The target is the bacillithiol system protein YtxJ from Salisediminibacterium halotolerans.

Target sequence: MKMYKLIRQDDLDAMINQHSRFLLYKNSTTCPVSTEAFEEVRSYSEEDEALPVAYLHVQEAREASDYAANYFDVRHKSPQILLVENGSCSWNASHWHITADAIRSVAEK

Starting antibody Fv, with heavy (HC) and light (LC) chains each numbered sequentially: VH: DVHLQESGPGLVKPSQSLSLTCYVTGYSITRGYQWTWIRQFPGNKLEWMGYIDHDGMTEYNPSLKNRISITRDTSKNQFFLKLNSVTAEDTASYYCAAEGRENKIFRSYWGQGTTLTVSS VL: QIVLTQSPAIMSASPGEKVTLTCSASSTVNANFVYWYQQKPGSSPKLWIYSASKLASGVPARFSGSGSGTSYSLTISSLEAEDGASYFCHQDDQGIATFGGGTKLEIK

Predicted structure:
């Protein structure tokens, strides 16, 4: 039920060490596509069976964002969400594909 | 509403580069959507080629990634396809398209298409 | 890349018949990123169904979509003459998109 704000690389490492499954949401604070996507992610995080949601704002957390792209081997997009399972990315979506329904669909597995 | 129109040379010789322009009106290409190229071969098969998004980030069909480049000029509200080292197998109708969700509504806008022939 | 297979390539049916078109994926796709396009000769493809089952604006209620995992379908409950077209399934899960080979629906 709670969202975890990430600012630094160490914050992401902590999420990976503490959670076997979680979502990483990369937000852009400067575009309308991210506003709509963030609303969808927040709606998902409020669901009873929601996975932990970590998020970062790319504009204030570029090093963490770049580290995540390299670590998970997923090209950066903004906005973007990754499903992290046991330290690896098993699914991702970007832009208008970021919906609560799509997230729930992959999280329930 | 978003309007898209393709423009290109119609005929290209083998081994040269194919270059197409998509003219976009009614919407700024920096505001939203994925600005996409799709082609349709003789025999009607469709192939997604790639896109450039509102932030200028690209994604390409892996089968084309060594030959394809999608770019844009935001001041002209246009985006472009370049395909290098063409062969007769690149003869197709080429479409530009916009895909995205705005105000919770999914939208898909396509140009009318332009035929491009690769021939000696 | 996920391969989408549509069979048969050509199908004929009469007005009033129920028609079902199928699309099989080589691996599981998120149904939220499965689409159908209708294309008539001389025109560009038009979005017909998105998120596997949601009708695009202006699409008649006789059309429906369903499926999950690797198996998706488009159904026309009572065929009309204007439904003659090619139908393509499409997916863009995880950002790399593909199209099926299409089914041409001919009206008898």
């Amino acid at each position: 039920m709670k969202m975890y704000k990430l600012i630094r690389q160490d914050d992401l490492d902590a999420m990976i060490n503490q959670h076997s499954r979680f979502l990483l949401y990369k937000n852009s604070t400067t575009c309308p596509v991210s506003t709509e996507a963030f609303e969808e992610v927040r709606s998902y995080s409020e669901e009873d069976e929601a996975l932990p949601v970590a998020y970062l704002h790319v504009q204030e957390a570029r090093e963490a964002s770049d580290y995540a792209a390299n670590y998970f081997d997923v090209r950066h997009k903004s906005p973007q969400i990754l499903l992290v399972e046991n330290g690896s990315c098993s699914w991702n979506a970007s832009h208008w594909h970021i919906t609560a329904d799509a997230i729930r669909s992959v999280a329930e597995k | 509403d978003v309007h898209l129109q393709e423009s290109g040379p119609g005929l290209v010789k083998p081994s040269q580069s194919l270059s197409l322009t998509c003219y976009v009106t009614g919407y700024s290409i920096t505001r939203g959507y994925q600005w996409t190229w799709i082609r349709q071969f003789p025999g009607n098969k469709l192939e997604w080629m790639g896109y450039i998004d509102h932030d200028g980030m690209t994604e390409y069909n892996p089968s084309l990634k060594n030959r394809i480049s999608i770019t844009r000029d935001t001041s002209k509200n246009q985006f472009f396809l370049k395909l290098n080292s063409v062969t007769a197998e690149d003869t197709a109708s080429y479409y530009c398209a916009a895909e995205g969700r705005e105000n919770k509504i999914f939208r898909s806008y396509w140009g009318q298409g332009t035929t491009l022939t690769v021939s000696s | 890349q996920i391969v989408l297979t549509q069979s048969p390539a050509i199908m004929s049916a009469s007005p009033g018949e129920k028609v079902t078109l199928t699309c099989s994926a080589s691996s599981t796709v998120n149904a939220n990123f499965v689409y159908w396009y209708q294309q008539k000769p001389g025109s560009s493809p038009k979005l017909w169904i998105y998120s596997a089952s949601k009708l695009a604006s202006g699409v008649p209620a006789r059309f429906s979509g369903s499926g999950s995992g690797t198996s998706y379908s488009l159904t026309i409950s009572s065929l009309e003459a204007e439904d003659g077209a090619s139908y393509f399934c499409h997916q863009d899960d995880q950002g790399i998109a593909t199209f099926g080979g299409g089914t041409k629906l001919e009206i008898k």

All structures and binding effects here are computed predictions rather than measurements.

## Variant 1: HC D53P, LC F33D/Y35W

HC D53 hydrogen-bonds to target H95. LC F33 lies against target W91, H97 and A102, while LC Y35 touches target W96 and hydrogen-bonds to H97.

Predicted affinity is lower, so the starting design remains the incumbent. LC D33 gains a hydrogen bond to target H97, but the phenylalanine's packing and the other two residues' hydrogen bonds disappear, probably a poor trade.

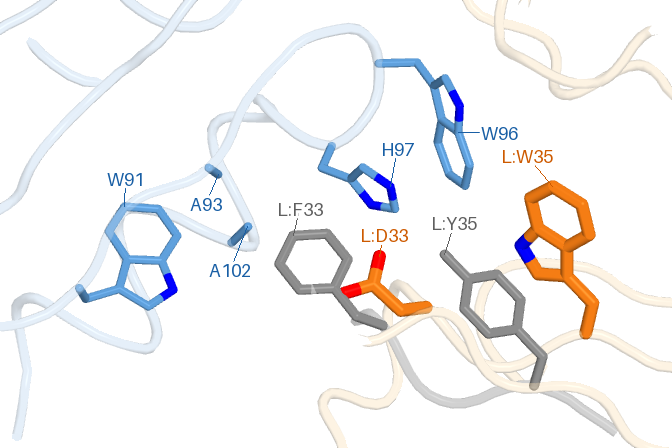
LC F33D/Y35W near target W91, W96 and H97, with old side chains gray, new ones orange and target residues blue. Here and below, any dashes link polar atoms that lie close in one sampled model; a bond that most other predictions lack is treated as absent in the text.

## Variant 2: HC R31Y/R101L, LC T28Q

HC R101 forms a salt bridge with target E40 and rests on W96. HC R31 and LC T28 only graze the target.

Predicted affinity is about the same, and the incumbent stays. Leucine still meets target W96, but both HC R101 and HC K104 lose their bridges to E40. New packing between HC Y51 and target H95 may compensate.

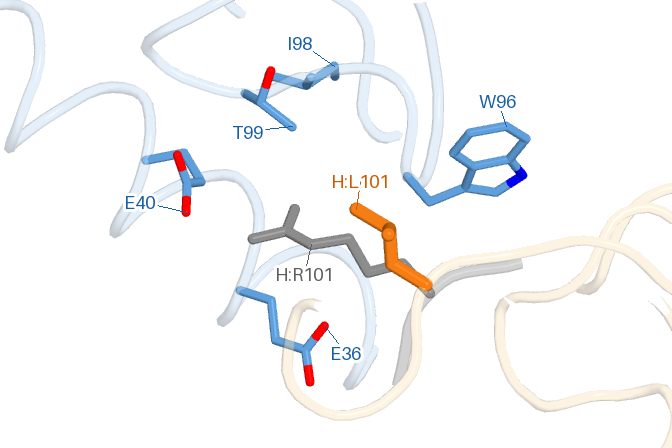
HC R101L near target E36, E40 and W96.

## Variant 3: LC F33T/Y35W

These substitutions replace the two aromatics covering target W91, W96, H97 and A102.

The result is expected to be a much weaker binder, and no reliable binding mode emerges. As in variant 1, losing the ring at LC 33 or the hydroxyl at LC 35 could be responsible.

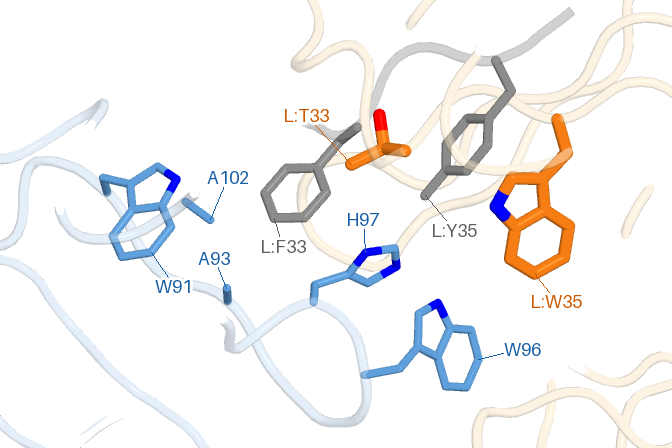
LC F33T/Y35W near target W91, W96 and H97.

## Variant 4: HC K104R, LC N30I

HC K104 pairs with target E40 and makes a backbone hydrogen bond to E36. LC N30 hydrogen-bonds to the backbone of target A102.

The pair is predicted to impair binding severely, leaving the complex uncertain. Arginine keeps the charge but changes its shape, and isoleucine's side chain cannot hydrogen-bond; either might matter.

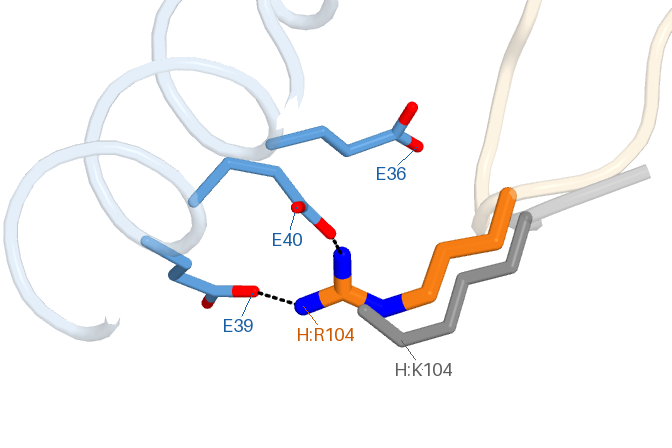
HC K104R near target E36, E39 and E40.

## Variant 5: HC D55L, LC N32K

HC D55 brushes target S78, and LC N32 sits against target D101 and A102.

Predicted affinity falls sharply. A lysine near an aspartate looks attractive, but without a dependable model, contacts cannot explain the drop.

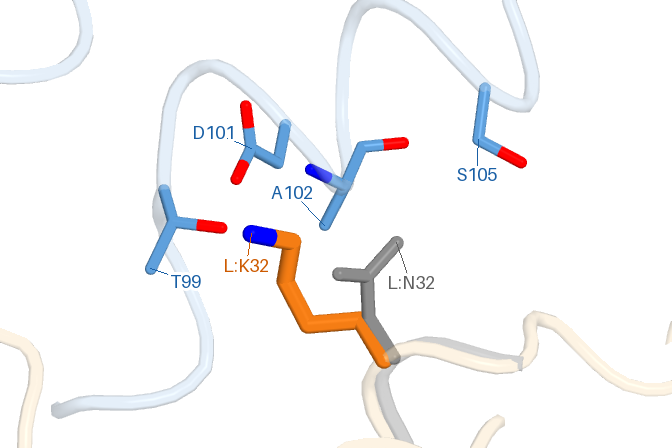
LC N32K overlaid on the incumbent's pose, near target D101 and A102.

## Variant 6: HC Y33G/Q34E, LC D92Y

HC Y33 makes no lasting contact. HC Q34 hydrogen-bonds to target H95, and LC D92 to target H97.

This variant is expected to be a stronger binder and becomes the incumbent. HC E34 both bonds to and packs against target H95, while LC Y92 lies against target H97 without the old hydrogen bond. A closer fit around these histidines may explain the gain, though no substitution is isolated.

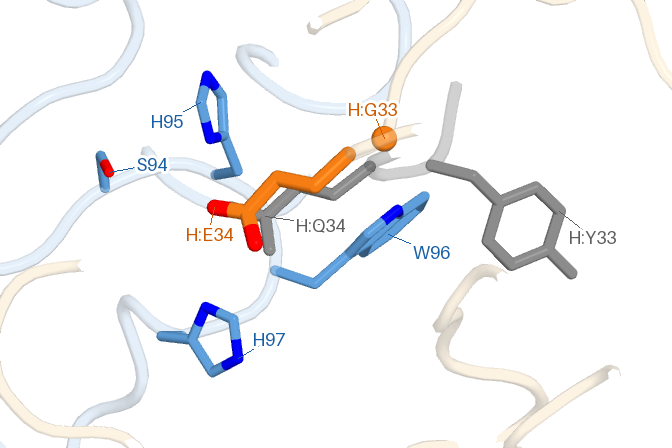
HC Y33G/Q34E near target H95, W96 and H97.

## Variant 7: HC F106Y, LC F33Y

Both phenylalanines touch target H97 in the incumbent, and LC F33 also reaches target W91 and A102.

Adding the two hydroxyls is predicted to improve binding, and both carry forward. LC Y33 hydrogen-bonds to the backbone of target H97, and HC Y106 settles against target W96. Tyrosine plausibly suits LC 33 because it adds a polar anchor while keeping a ring for packing.

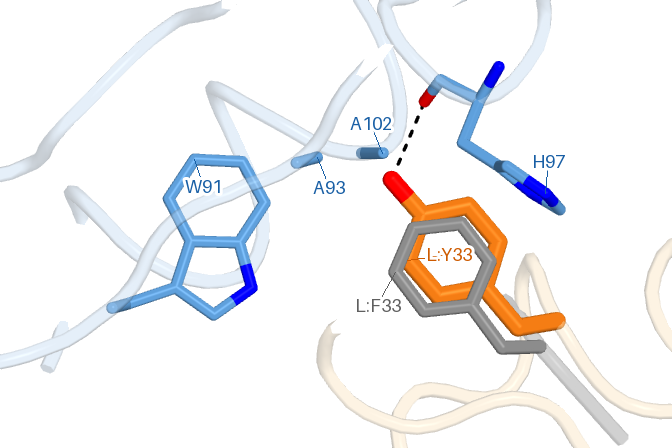
LC F33Y near target W91, H97 and A102.

## Variant 8: HC G33M/M57Y/T58D

HC G33 skims target V33, and HC M57 skims target R75 and H76. HC T58 makes a backbone hydrogen bond to target R75.

Together, the substitutions are expected to hurt. The tyrosine packs against target H76 and K77, and the aspartate pairs with R75. Losses elsewhere, including a salt bridge from LC K54 to target D101, may outweigh these local gains.

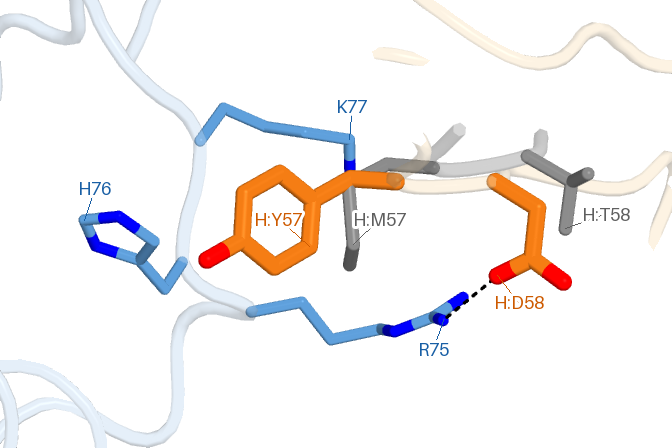
HC M57Y/T58D near target R75, H76 and K77.

## Variant 9: HC D55Y, LC Y92I

HC D55 has only slight contact with target S78, while LC Y92 rests on target H97.

Predicted affinity is far lower. HC Y55 gains hydrogen bonds to target S28 and T30, and the isoleucine still reaches H97. LC Y35 loses target W96, but the contacts hardly explain so large a decline.

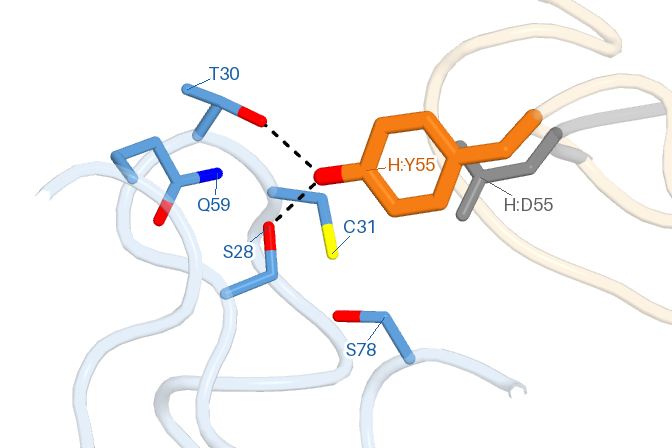
HC D55Y near target S28, T30 and S78.

## Variant 10: HC R101M, LC Y33F

HC R101 now bridges target E36 and E40, and LC Y33 bonds to the backbone of target H97.

A much weaker binder is expected. Methionine makes a backbone hydrogen bond with target W96 and phenylalanine still packs, but the salt bridges and the hydroxyl's bond are gone. Those losses probably matter, although variant 2 tolerates an uncharged HC 101 in the starting design.

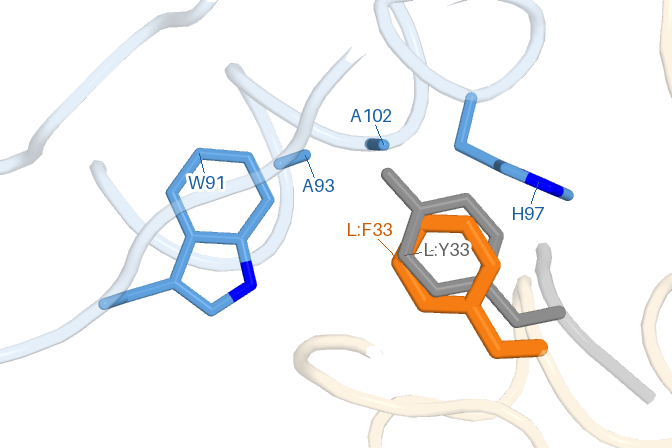
LC Y33F near target W91, H97 and A102.

## Variant 11: HC N103S/Y106F, LC Y35L

HC N103 makes a backbone hydrogen bond to target E36, and both tyrosines lean on target W96.

The changes are predicted to impair binding. Serine scarcely reaches target E36, and neither HC F106 nor LC L35 holds a contact. Reduced coverage of target W96 may contribute.

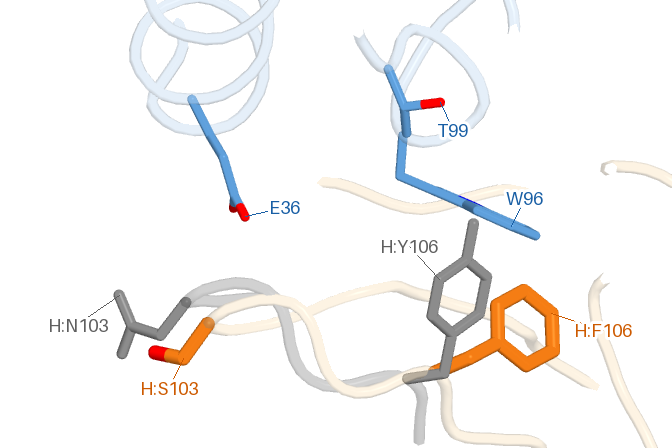
HC N103S/Y106F near target E36, W96 and T99.

## Variant 12: HC E34Q/E102D, LC Y33F

HC E34 hydrogen-bonds to target H95 and H97, HC E102 grazes target E36, and LC Y33 bonds to the backbone of target H97.

Predicted affinity drops. HC Q34 keeps target H95, but neither it nor LC F33 hydrogen-bonds to target H97. A new bond to that histidine from HC E99 apparently does not compensate.

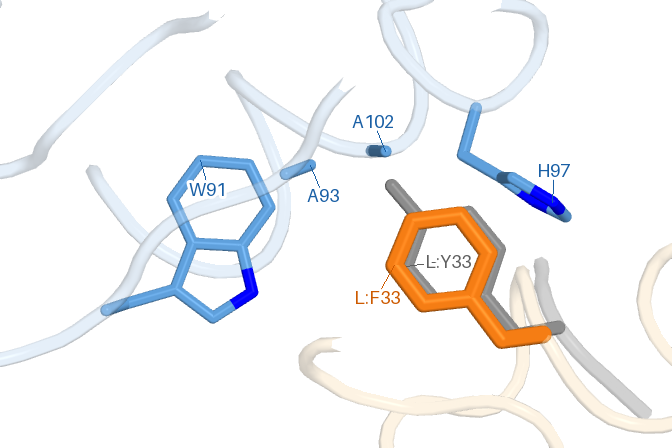
LC Y33F beside target W91, H97 and A102.

## Variant 13: HC D55N/R101E

HC D55 lightly contacts target S78, while HC R101 pairs with target E36 and E40.

This combination is expected to hurt badly, and no trustworthy complex emerges. Repulsion is a likely cause, since the new glutamate would face two acidic residues.

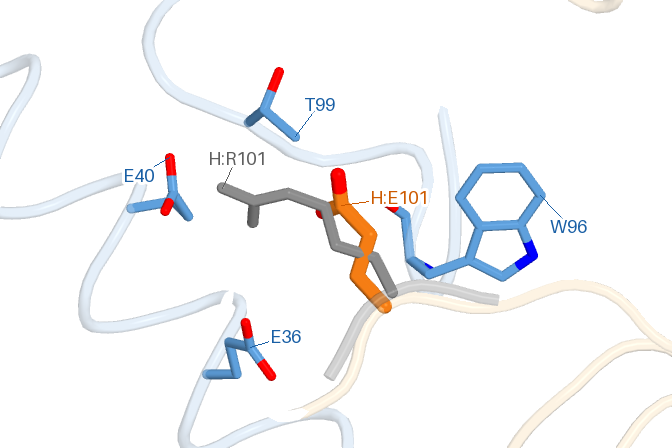
HC R101E overlaid on the incumbent's pose, near target E36 and E40.

## Variant 14: HC E59D/R101K, LC Y92H

HC E59 bridges target R75 and K77, HC R101 bridges target E36 and E40, and LC Y92 touches target H97.

Conservative as the substitutions look, predicted affinity is much lower. Aspartate keeps its bridges and histidine its packing, but lysine loses both bridges, and several contacts with target W96 vanish. Arginine's reach and broad head may matter beyond its charge.

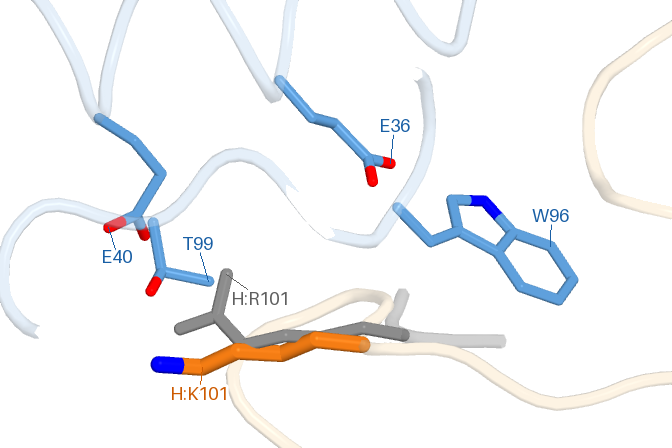
HC R101K near target E36, E40 and W96.

## Variant 15: HC E34G/D55N, LC Y33F

HC E34 bonds to target H95 and H97, HC D55 brushes target S78, and LC Y33 bonds to the backbone of target H97.

Binding is predicted to suffer greatly. Asparagine gains a bond to the backbone of target S78, but glycine and phenylalanine give up the hydrogen bonds to the histidines, probably the greater effect.

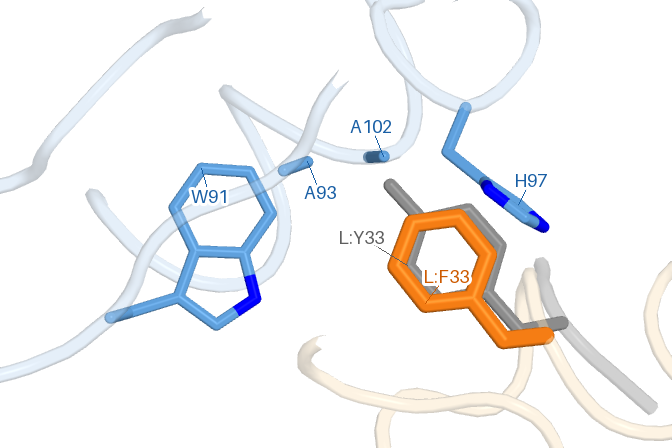
LC Y33F with target W91, H97 and A102.

## Variant 16: HC G100Q, LC D93H

HC G100 just reaches target W96, and LC D93 has no persistent contact.

Predicted affinity is higher, making this the incumbent. Neither new residue gains a direct contact, so the benefit may be indirect. HC H54 now meets target V33, LC Y92 bonds to the backbone of target S94, and LC Q94 packs against target N92, although HC Y106 and LC Y35 release target W96.

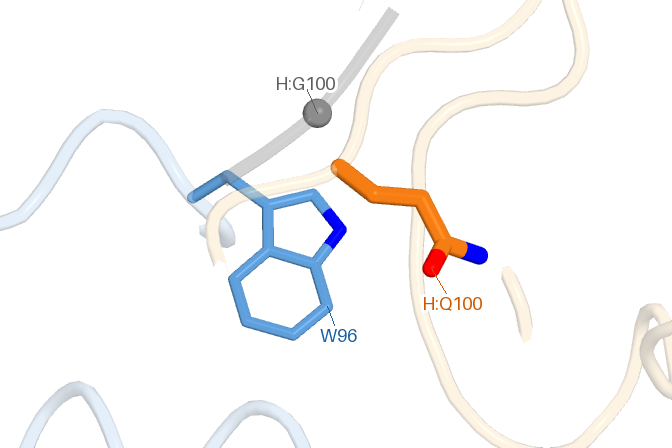
HC G100Q near target W96.

## What the predictions favor

Variant 16 is the best overall, with far higher predicted affinity than the start and a confidently modelled interface. It carries HC Y33G/Q34E/G100Q/F106Y and LC F33Y/D92Y/D93H.

Final sequence: VH: DVHLQESGPGLVKPSQSLSLTCYVTGYSITRGGEWTWIRQFPGNKLEWMGYIDHDGMTEYNPSLKNRISITRDTSKNQFFLKLNSVTAEDTASYYCAAEQRENKIYRSYWGQGTTLTVSS VL: QIVLTQSPAIMSASPGEKVTLTCSASSTVNANYVYWYQQKPGSSPKLWIYSASKLASGVPARFSGSGSGTSYSLTISSLEAEDGASYFCHQYHQGIATFGGGTKLEIK

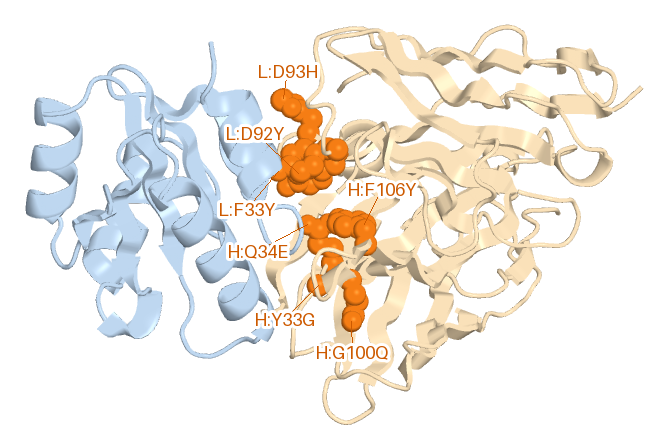
The final complex, with the target pale blue, the binder pale orange and side chains that differ from the start as orange spheres.

Because substitutions come in groups, preferences at single positions are inferences. Around target H95 and H97, the predictions favor hydrogen-bonding carboxylates at HC E34 and HC D53, plus tyrosines at LC 33 and LC 92 that both pack and bond to the target backbone. On the flanks they favor complementary charges: HC R101 and HC K104 toward target E40, HC E59 toward target R75 and K77, and LC K54 toward target D101.

The predictions argue against removing the ring or hydroxyl of LC Y33, placing an acid at HC 101, or assuming that lysine and arginine are interchangeable. Every variant replacing HC D55 or LC Y35 also has lower predicted affinity, so both are best kept. Above all, they favor preserving the network around the two target histidines over adding contacts at the rim.